The target is the bacterial phosphocarrier protein HPr, of the phosphotransferase system.

Target sequence: MDNSTHTLEKTVSIVNELGLHARAAAKLAAVAGRASGGAWLISNRQAVDATSVIDILTLACSRGMTVTLKVDSAADSHILEEMAVLVNNGFGE

Starting nanobody, numbered sequentially along the chain: QVQLQESGGGLVQAGGSLRLSCAASGNISSVNVYGWYRQAPGKEREFVAGISGGRTGYADSVKGRFTISRDNAKNTVYLQMNSLKPEDTAVYYCAAFDTVTLEEYWGQGTQVTVSS

Predicted structure:
């Protein structure tokens, strides 16, 4: 049962000039890969595996777009926060 | 340094097929992500297909029509393009990403023109 006090999704904006290009996708996938359960990136109602660089690239996210980050388990809420920080900081770019 | 050389572009009628090749050379031991992008006149370059290990992914506009594959022995990535449409007309670029150095590499591009 989902616990309503835990955040399993966060919507964030792409702020770096190049968007979700290969390096940014690789950084996001590395963080998502530390989740014990599933981790997802959602754009325009299409969800892809956030641990896969290829899947992330298929969304073609550019600067100015919003995306939703999701984890399946409350045990991964810290991973969700790390993913959100990474996106909000423009992937260190 | 990594070099990418595309080939296989040309003129083809709608409904036809082409296979693009991208030969990779140089310091490619840690280059594990390859992709195809395309750019039509007056448009932004867009992702077409990607491959890393055994995982492949496609833009929605080409799913079911295009297939990306890799021949590791030849260090060559292919894009098989079937059921081509005039909308597929673009310069197609091979791209590679080195997961160790975090460097991206691009080919010079090959023109694909699909006539009605």
């Amino acid at each position: 049962m989902d616990n309503s006090t835990h955040t399993l999704e966060k919507t964030v904006s792409i702020v770096n000039e190049l968007g979700l290009h290969a390096r940014a996708a690789a950084k996001l996938a590395a963080v998502a890969g530390r989740a014990s359960g599933g981790a997802w990136l959602i754009s325009n109602r299409q969800a892809v595996d956030a641990t896969s660089v290829i899947d992330i690239l298929t969304l073609a996210c550019s600067r100015g777009m919003t995306v939703t980050l999701k984890v399946d388990s409350a045990a991964d809420s810290h991973i969700l926060e790390e993913m959100a920080v990474l996106v909000n900081n423009g992937f260190g770019e | 340094q990594v070099q990418l050389q595309e080939s296989g572009g040309g003129l083809v009628q709608a409904g036809g097929s082409l296979r693009l090749s991208c030969a990779a050379s140089g310091n490619i031991s840690s280059v594990n992500v390859y992709g195809w992008y395309r750019q039509a006149p007056g448009k932004e370059r867009e992702f077409v297909a990607g491959i890393s290990g055994g995982r492949t992914g496609y833009a929605d506009s080409v799913k079911g029509r295009f297939t990306i594959s890799r021949d590791n022995a030849k260090n060559t990535v292919y894009l098989q393009m079937n059921s081509l449409k005039p909308e597929d007309t673009a310069v197609y670029y091979c791209a590679a990403f080195d997961t160790v150095t975090l460097e991206e590499y691009w080919g010079q591009g090959t023109q694909v023109t699909v006539s009605s």

Every structure here comes from a model, and every effect on binding is predicted from those structures rather than measured.

## Round 1

We begin with I28T+F97L, and the modelled interaction gets stronger. In CDR3, F97 lay against A22, R23 and A26 on a target helix; the smaller leucine keeps A22 and R23. Meanwhile, binder Y37 gains contact with target H21 and a hydrogen bond to the A22 backbone, and binder E44 forms a salt bridge with target R63. Perhaps less bulk lets the surfaces settle together, though CDR1 position 28, which has no steady target contact, changes too. This becomes the current lead.

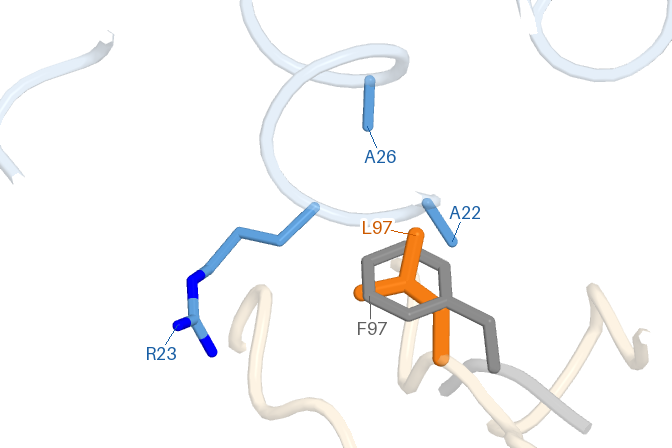
F97L beside target A22, R23 and A26, with the old side chain gray, the new one orange and target residues blue. Dashes in these pictures mark polar contacts in a single prediction; some don't hold up in repeat predictions, and the text doesn't count them.

## Round 2

G57L+E104Q is predicted to be strongly deleterious. Binder G57, in CDR2, only grazed target I54 and T58, while E104, in CDR3, hydrogen-bonded to target H21 and the A22 backbone and rested against R23. The variant cannot be placed reliably. Lost charge beside that arginine or crowding by leucine could be responsible.

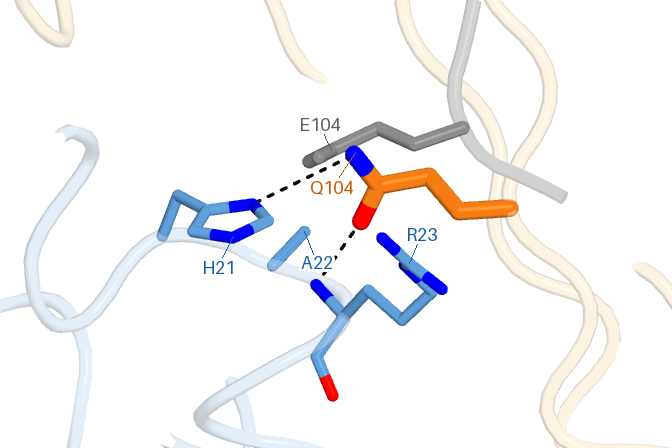
E104Q with target H21, A22 and R23.

## Round 3

With Y58F+L97F, the modelled interaction weakens. Binder position 58 skims target T58 with or without its hydroxyl, and F97 regains target A26. Touching more of the helix is apparently no guarantee of a better fit, so we keep leucine.

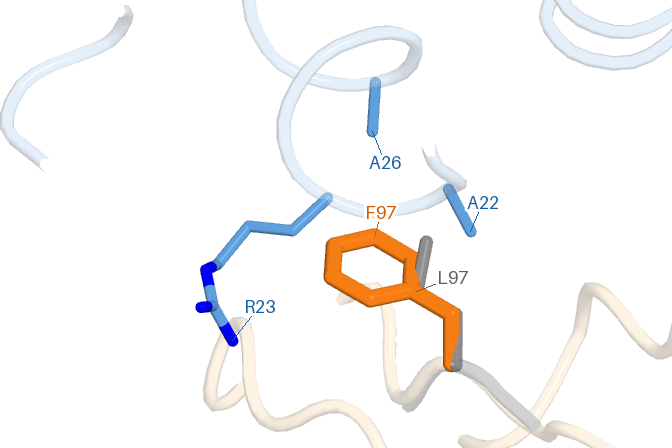
L97F with target A22, R23 and A26.

## Round 4

Next comes T56V+G57Q, predicted to be deleterious. Binder Q57 reaches target I54 and T58 and hydrogen-bonds to D55, but V56 gives up threonine's faint contact with I54. Binder S52 also loses I54, and framework F47 loses target A60. The long glutamine may gain its contacts at its neighbours' expense.

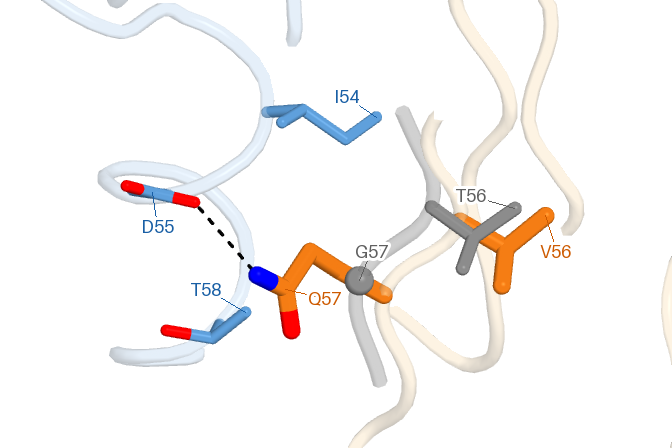
G57Q and T56V with target I54, D55 and T58.

## Round 5

S52F+E104K makes the modelled interaction far weaker. Binder S52 sat against target I54, and E104 against H21 and R23; now no dependable arrangement emerges. Lysine would put positive charge beside the target's arginine, and phenylalanine may be too large for the serine's space.

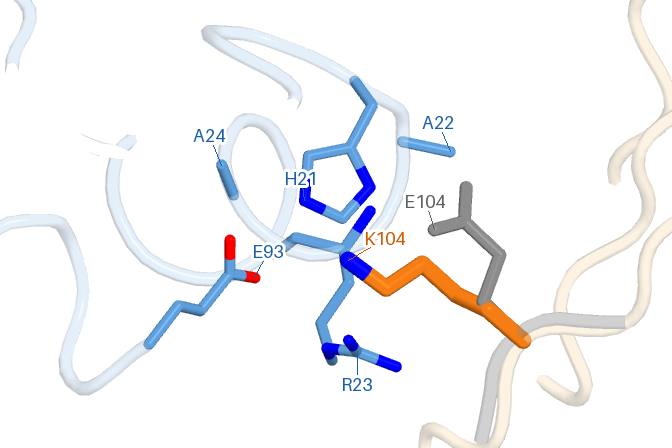
E104K, laid onto the earlier design's pose, with target H21, A22, R23, A24 and E93.

## Round 6

For G50Y+L97V, the prediction is a large loss in binding. Binder G50, in CDR2, just brushed target I54, and L97 covered A22 and R23. The model finds no convincing complex. Tyrosine may not fit where glycine was, and the shorter valine may fall short of the helix.

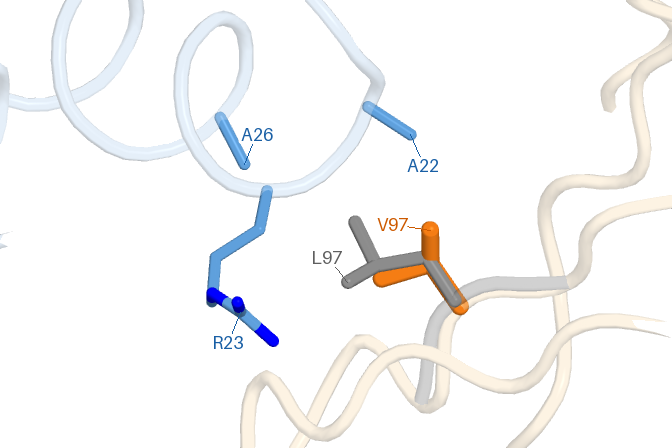
L97V, laid onto the earlier design's pose, with target A22, R23 and A26.

## Round 7

S30G+G57A is predicted to be beneficial. Binder A57 rests its methyl group on target I54 and T58, which glycine only grazed. Binder E104 gains a hydrogen bond to the target R23 backbone, while F47 loses target T58. Position 30, in CDR1, has no steady contact either way, so filling a small nonpolar gap is the likelier explanation. Both mutations join the current lead.

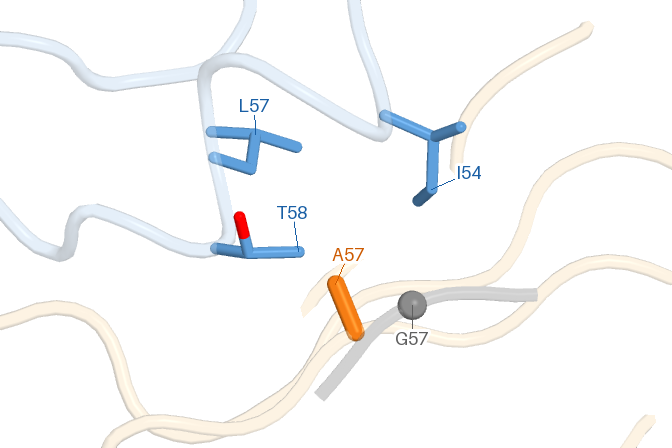
G57A with target I54, L57 and T58.

## Round 8

The pair T28I+S52V weakens the modelled interaction. Binder position 28 still has no steady partner, and V52 meets target I54 just as serine did. Valine might seem a natural match for isoleucine, and the contacts do not explain the loss.

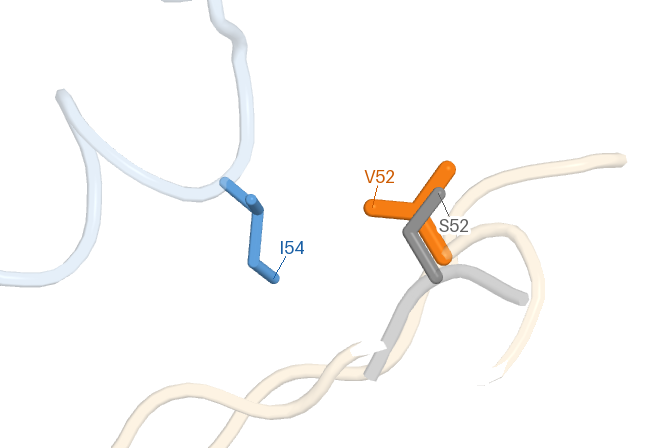
S52V with target I54.

## Round 9

Under G50N+E104D, the modelled interaction is much weaker. Binder E104 hydrogen-bonded to target H21 and the R23 backbone, and G50 lay close to I54; the variant has no trustworthy placement. Aspartate keeps the charge but has less reach, so length may matter, although asparagine could also crowd position 50.

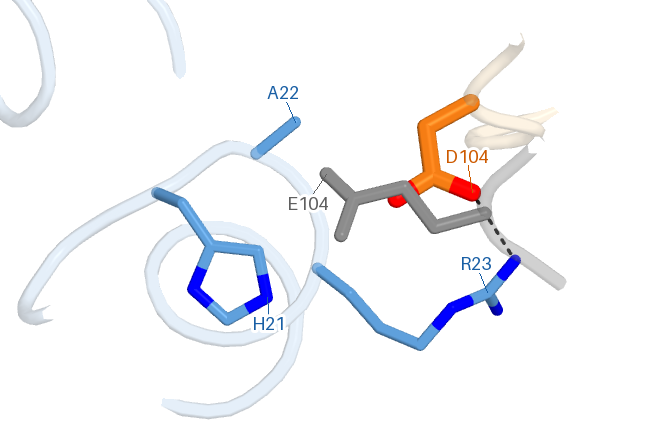
E104D with target H21, A22 and R23.

## Round 10

R55N+Y58L is predicted to be deleterious. Binder R55, in CDR2, leaned on target I54 and formed a salt bridge with target D55. The short, neutral asparagine loses the bridge and hardly reaches I54, while binder L58 loses tyrosine's light touch on target T58. The missing charge pair is a plausible cause.

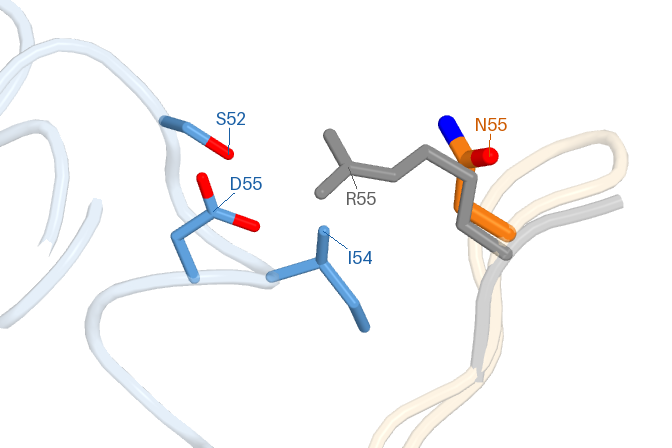
R55N with target S52, I54 and D55.

## Round 11

With R55W+A57V, predicted binding drops sharply. The model can no longer seat the binder with confidence. Tryptophan cannot replace arginine's salt bridge to target D55, and valine adds bulk where binder A57 met target I54 and T58.

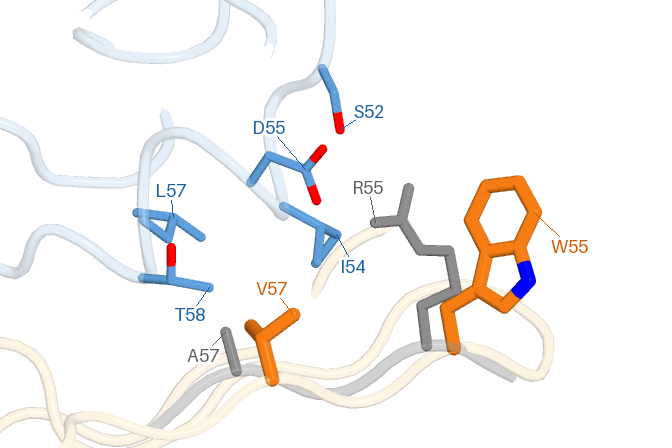
A57V and R55W with target S52, I54, D55, L57 and T58.

## Round 12

A57V+L97F gives a weaker modelled interaction. Binder V57 keeps alanine's contacts with target I54 and T58, which points to tryptophan as the larger problem in round 11. F97 again adds target A26, but binder Y37 loses its hydrogen bond to the A22 backbone. Both returns to phenylalanine have fared worse, each alongside another mutation.

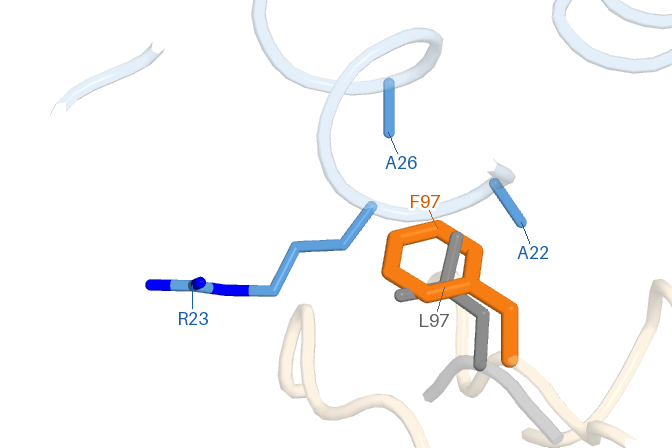
L97F with target A22, R23 and A26.

## Round 13

The prediction for A57L+E104M is strongly deleterious. No reliable complex forms in the model. Methionine lacks the carboxylate that binder E104 offered target H21 and R23, and leucine is much larger than the alanine facing target I54 and T58. As in round 2, we cannot separate the two effects.

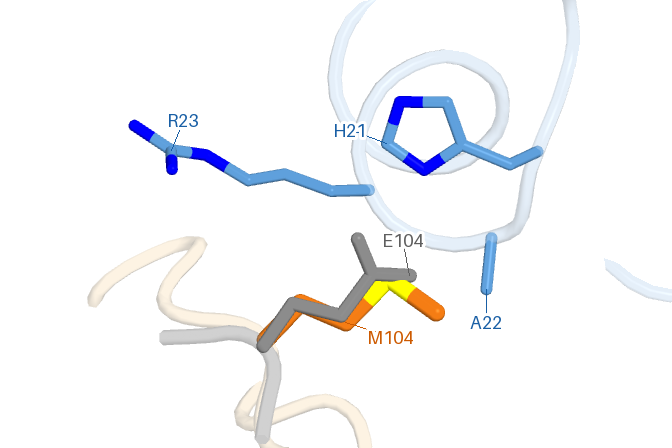
E104M with target H21, A22 and R23.

## Round 14

G50A+L102P leaves the modelled interaction far weaker. Binder A50 brushes target L57 as well as I54. In CDR3, L102 lightly touched target R23, A26 and K27; proline retains only R23, and binder E104 loses its hydrogen bond to that residue's backbone. Proline may distort the loop, or even a methyl may be too much at position 50.

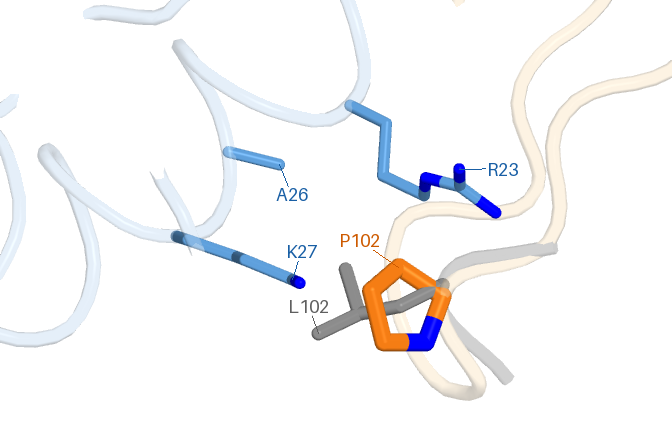
L102P with target R23, A26 and K27.

## Round 15

With S29F+S52Q, the modelled interaction gets stronger. Binder Q52 lies against target I54, as serine did, and CDR1 position 29 has no steady contact before or after. The changes come elsewhere: binder F47 regains target T58, R55 settles on target S52, and L102 on target R23, while binder Y37 and E44 lose contacts. This suggests a shifted fit, which we cannot assign to either mutation alone. The variant becomes the current lead.

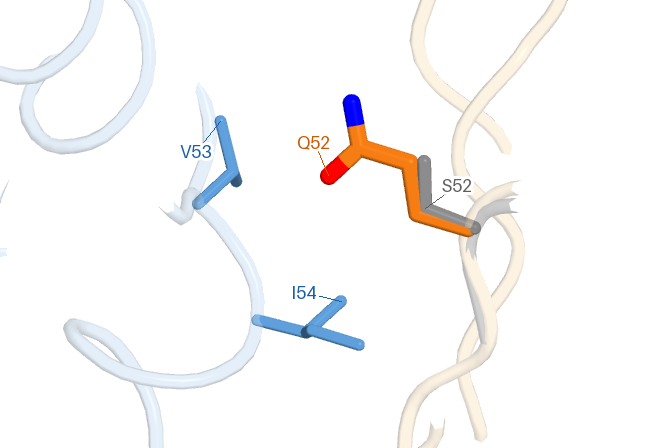
S52Q, with the old binder laid onto the new pose, beside target V53 and I54.

## Round 16

G54S+A57G is predicted to be neutral. Binder position 54, in CDR2, has no steady target contact as either residue. Glycine at 57 only skims target I54, where alanine sat firmly, and binder R55 loses I54 too. The methyl therefore looks dispensable here, unless the new serine compensates. The current lead stays.

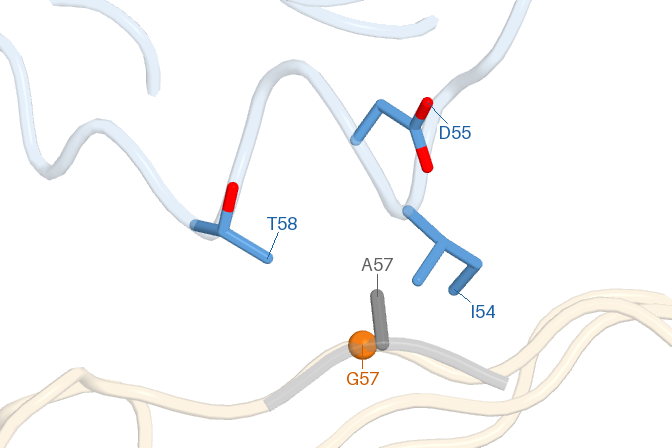
A57G with target I54, D55 and T58.

## Round 17

Predicted binding weakens with Q52T+T99P. Binder T52 still meets target I54, but in CDR3, proline loosens the contact T99 made with target A26. Binder F47 loses target T58 and R55 loses its hydrogen bond to target S52, while the Y37 and E44 contacts return. This looks like a partial reversal of the shift in round 15.

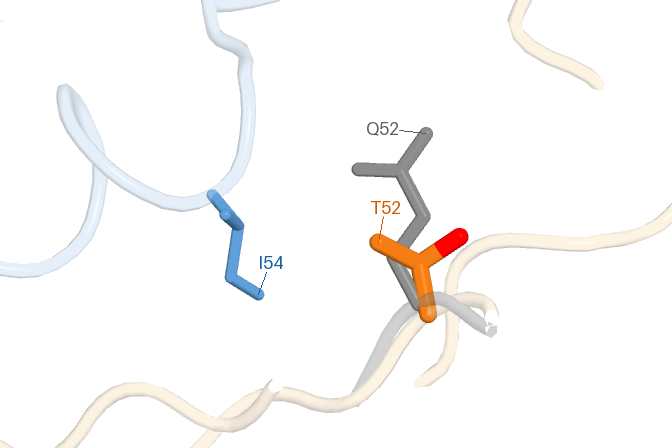
Q52T, with the old binder laid onto the new pose, beside target I54.

## Round 18

Q52S+A57G is predicted to be strongly deleterious. Binder S52 keeps target I54, G57 again only skims it, and binder L97 and E104 even gain contacts with target R23 and H21, respectively. These changes do little to explain so large a loss. Since A57G was tolerated in round 16, the comparison suggests that glutamine at 52 matters.

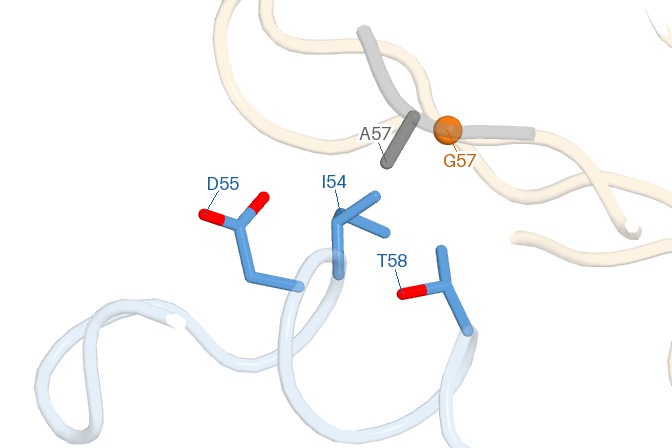
A57G with target I54, D55 and T58.

## Round 19

After G50P+L102N, the modelled interaction is far weaker. Binder P50 presses on target I54 and L57, but binder A57 loses I54. L102 lay along target R23 and K27, with a backbone hydrogen bond to R23; asparagine only brushes them, and binder E104 loses its salt bridge to R23. Leucine probably suits the nonpolar stems of those long side chains better, though proline may also displace CDR2.

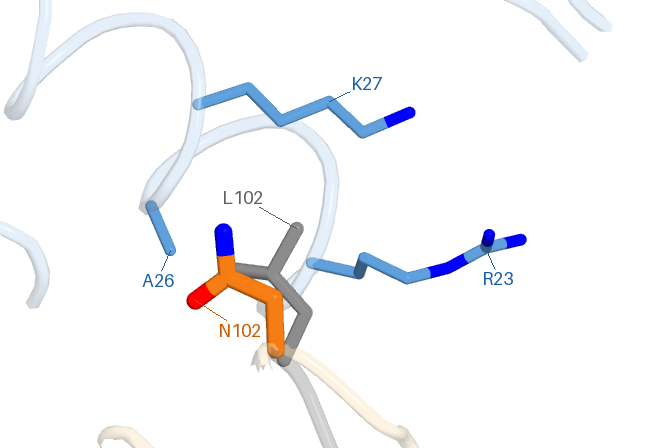
L102N with target R23, A26 and K27.

## What HPr favors

The best design comes from round 15. It carries I28T+S29F+S30G+S52Q+G57A+F97L, and its confidently modelled interaction is predicted to be far stronger than the starting one.

Final sequence: QVQLQESGGGLVQAGGSLRLSCAASGNTFGVNVYGWYRQAPGKEREFVAGIQGGRTAYADSVKGRFTISRDNAKNTVYLQMNSLKPEDTAVYYCAALDTVTLEEYWGQGTQVTVSS

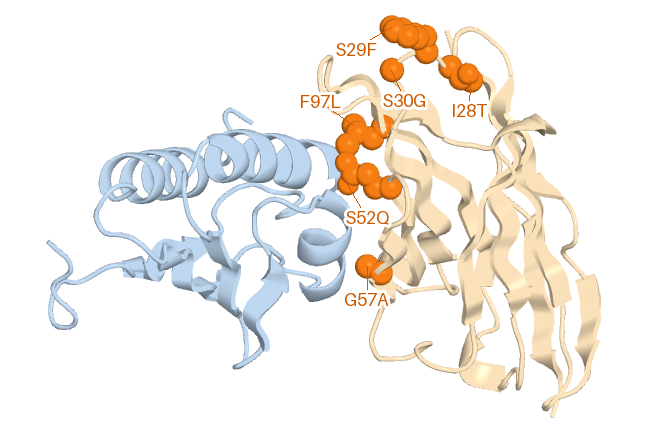
The whole final complex, with the target pale blue, the binder pale orange and side chains that differ from the start as orange spheres.

The predictions favor a binder that covers two helical patches, though paired mutations make each individual preference an inference. On the first, CDR3 places L97 on target A22, T99 on A26 and L102 along R23 and K27, with E104 forming a salt bridge to R23. This patch appears to suit medium-sized nonpolar side chains beside a full-length glutamate.

On the second, binder Q52, R55 and A57 surround target I54, with V33 on target V53 and F47 on target L57 and T58. Here the predictions favor glutamine at binder position 52, a small residue at 57, glycine at 50, and an arginine at 55 that can reach target S52 and D55.

They argue against replacing E104 or G50, removing the charge at binder position 55, adding bulk at 57, returning to phenylalanine at 97, or putting proline at 99 or 102.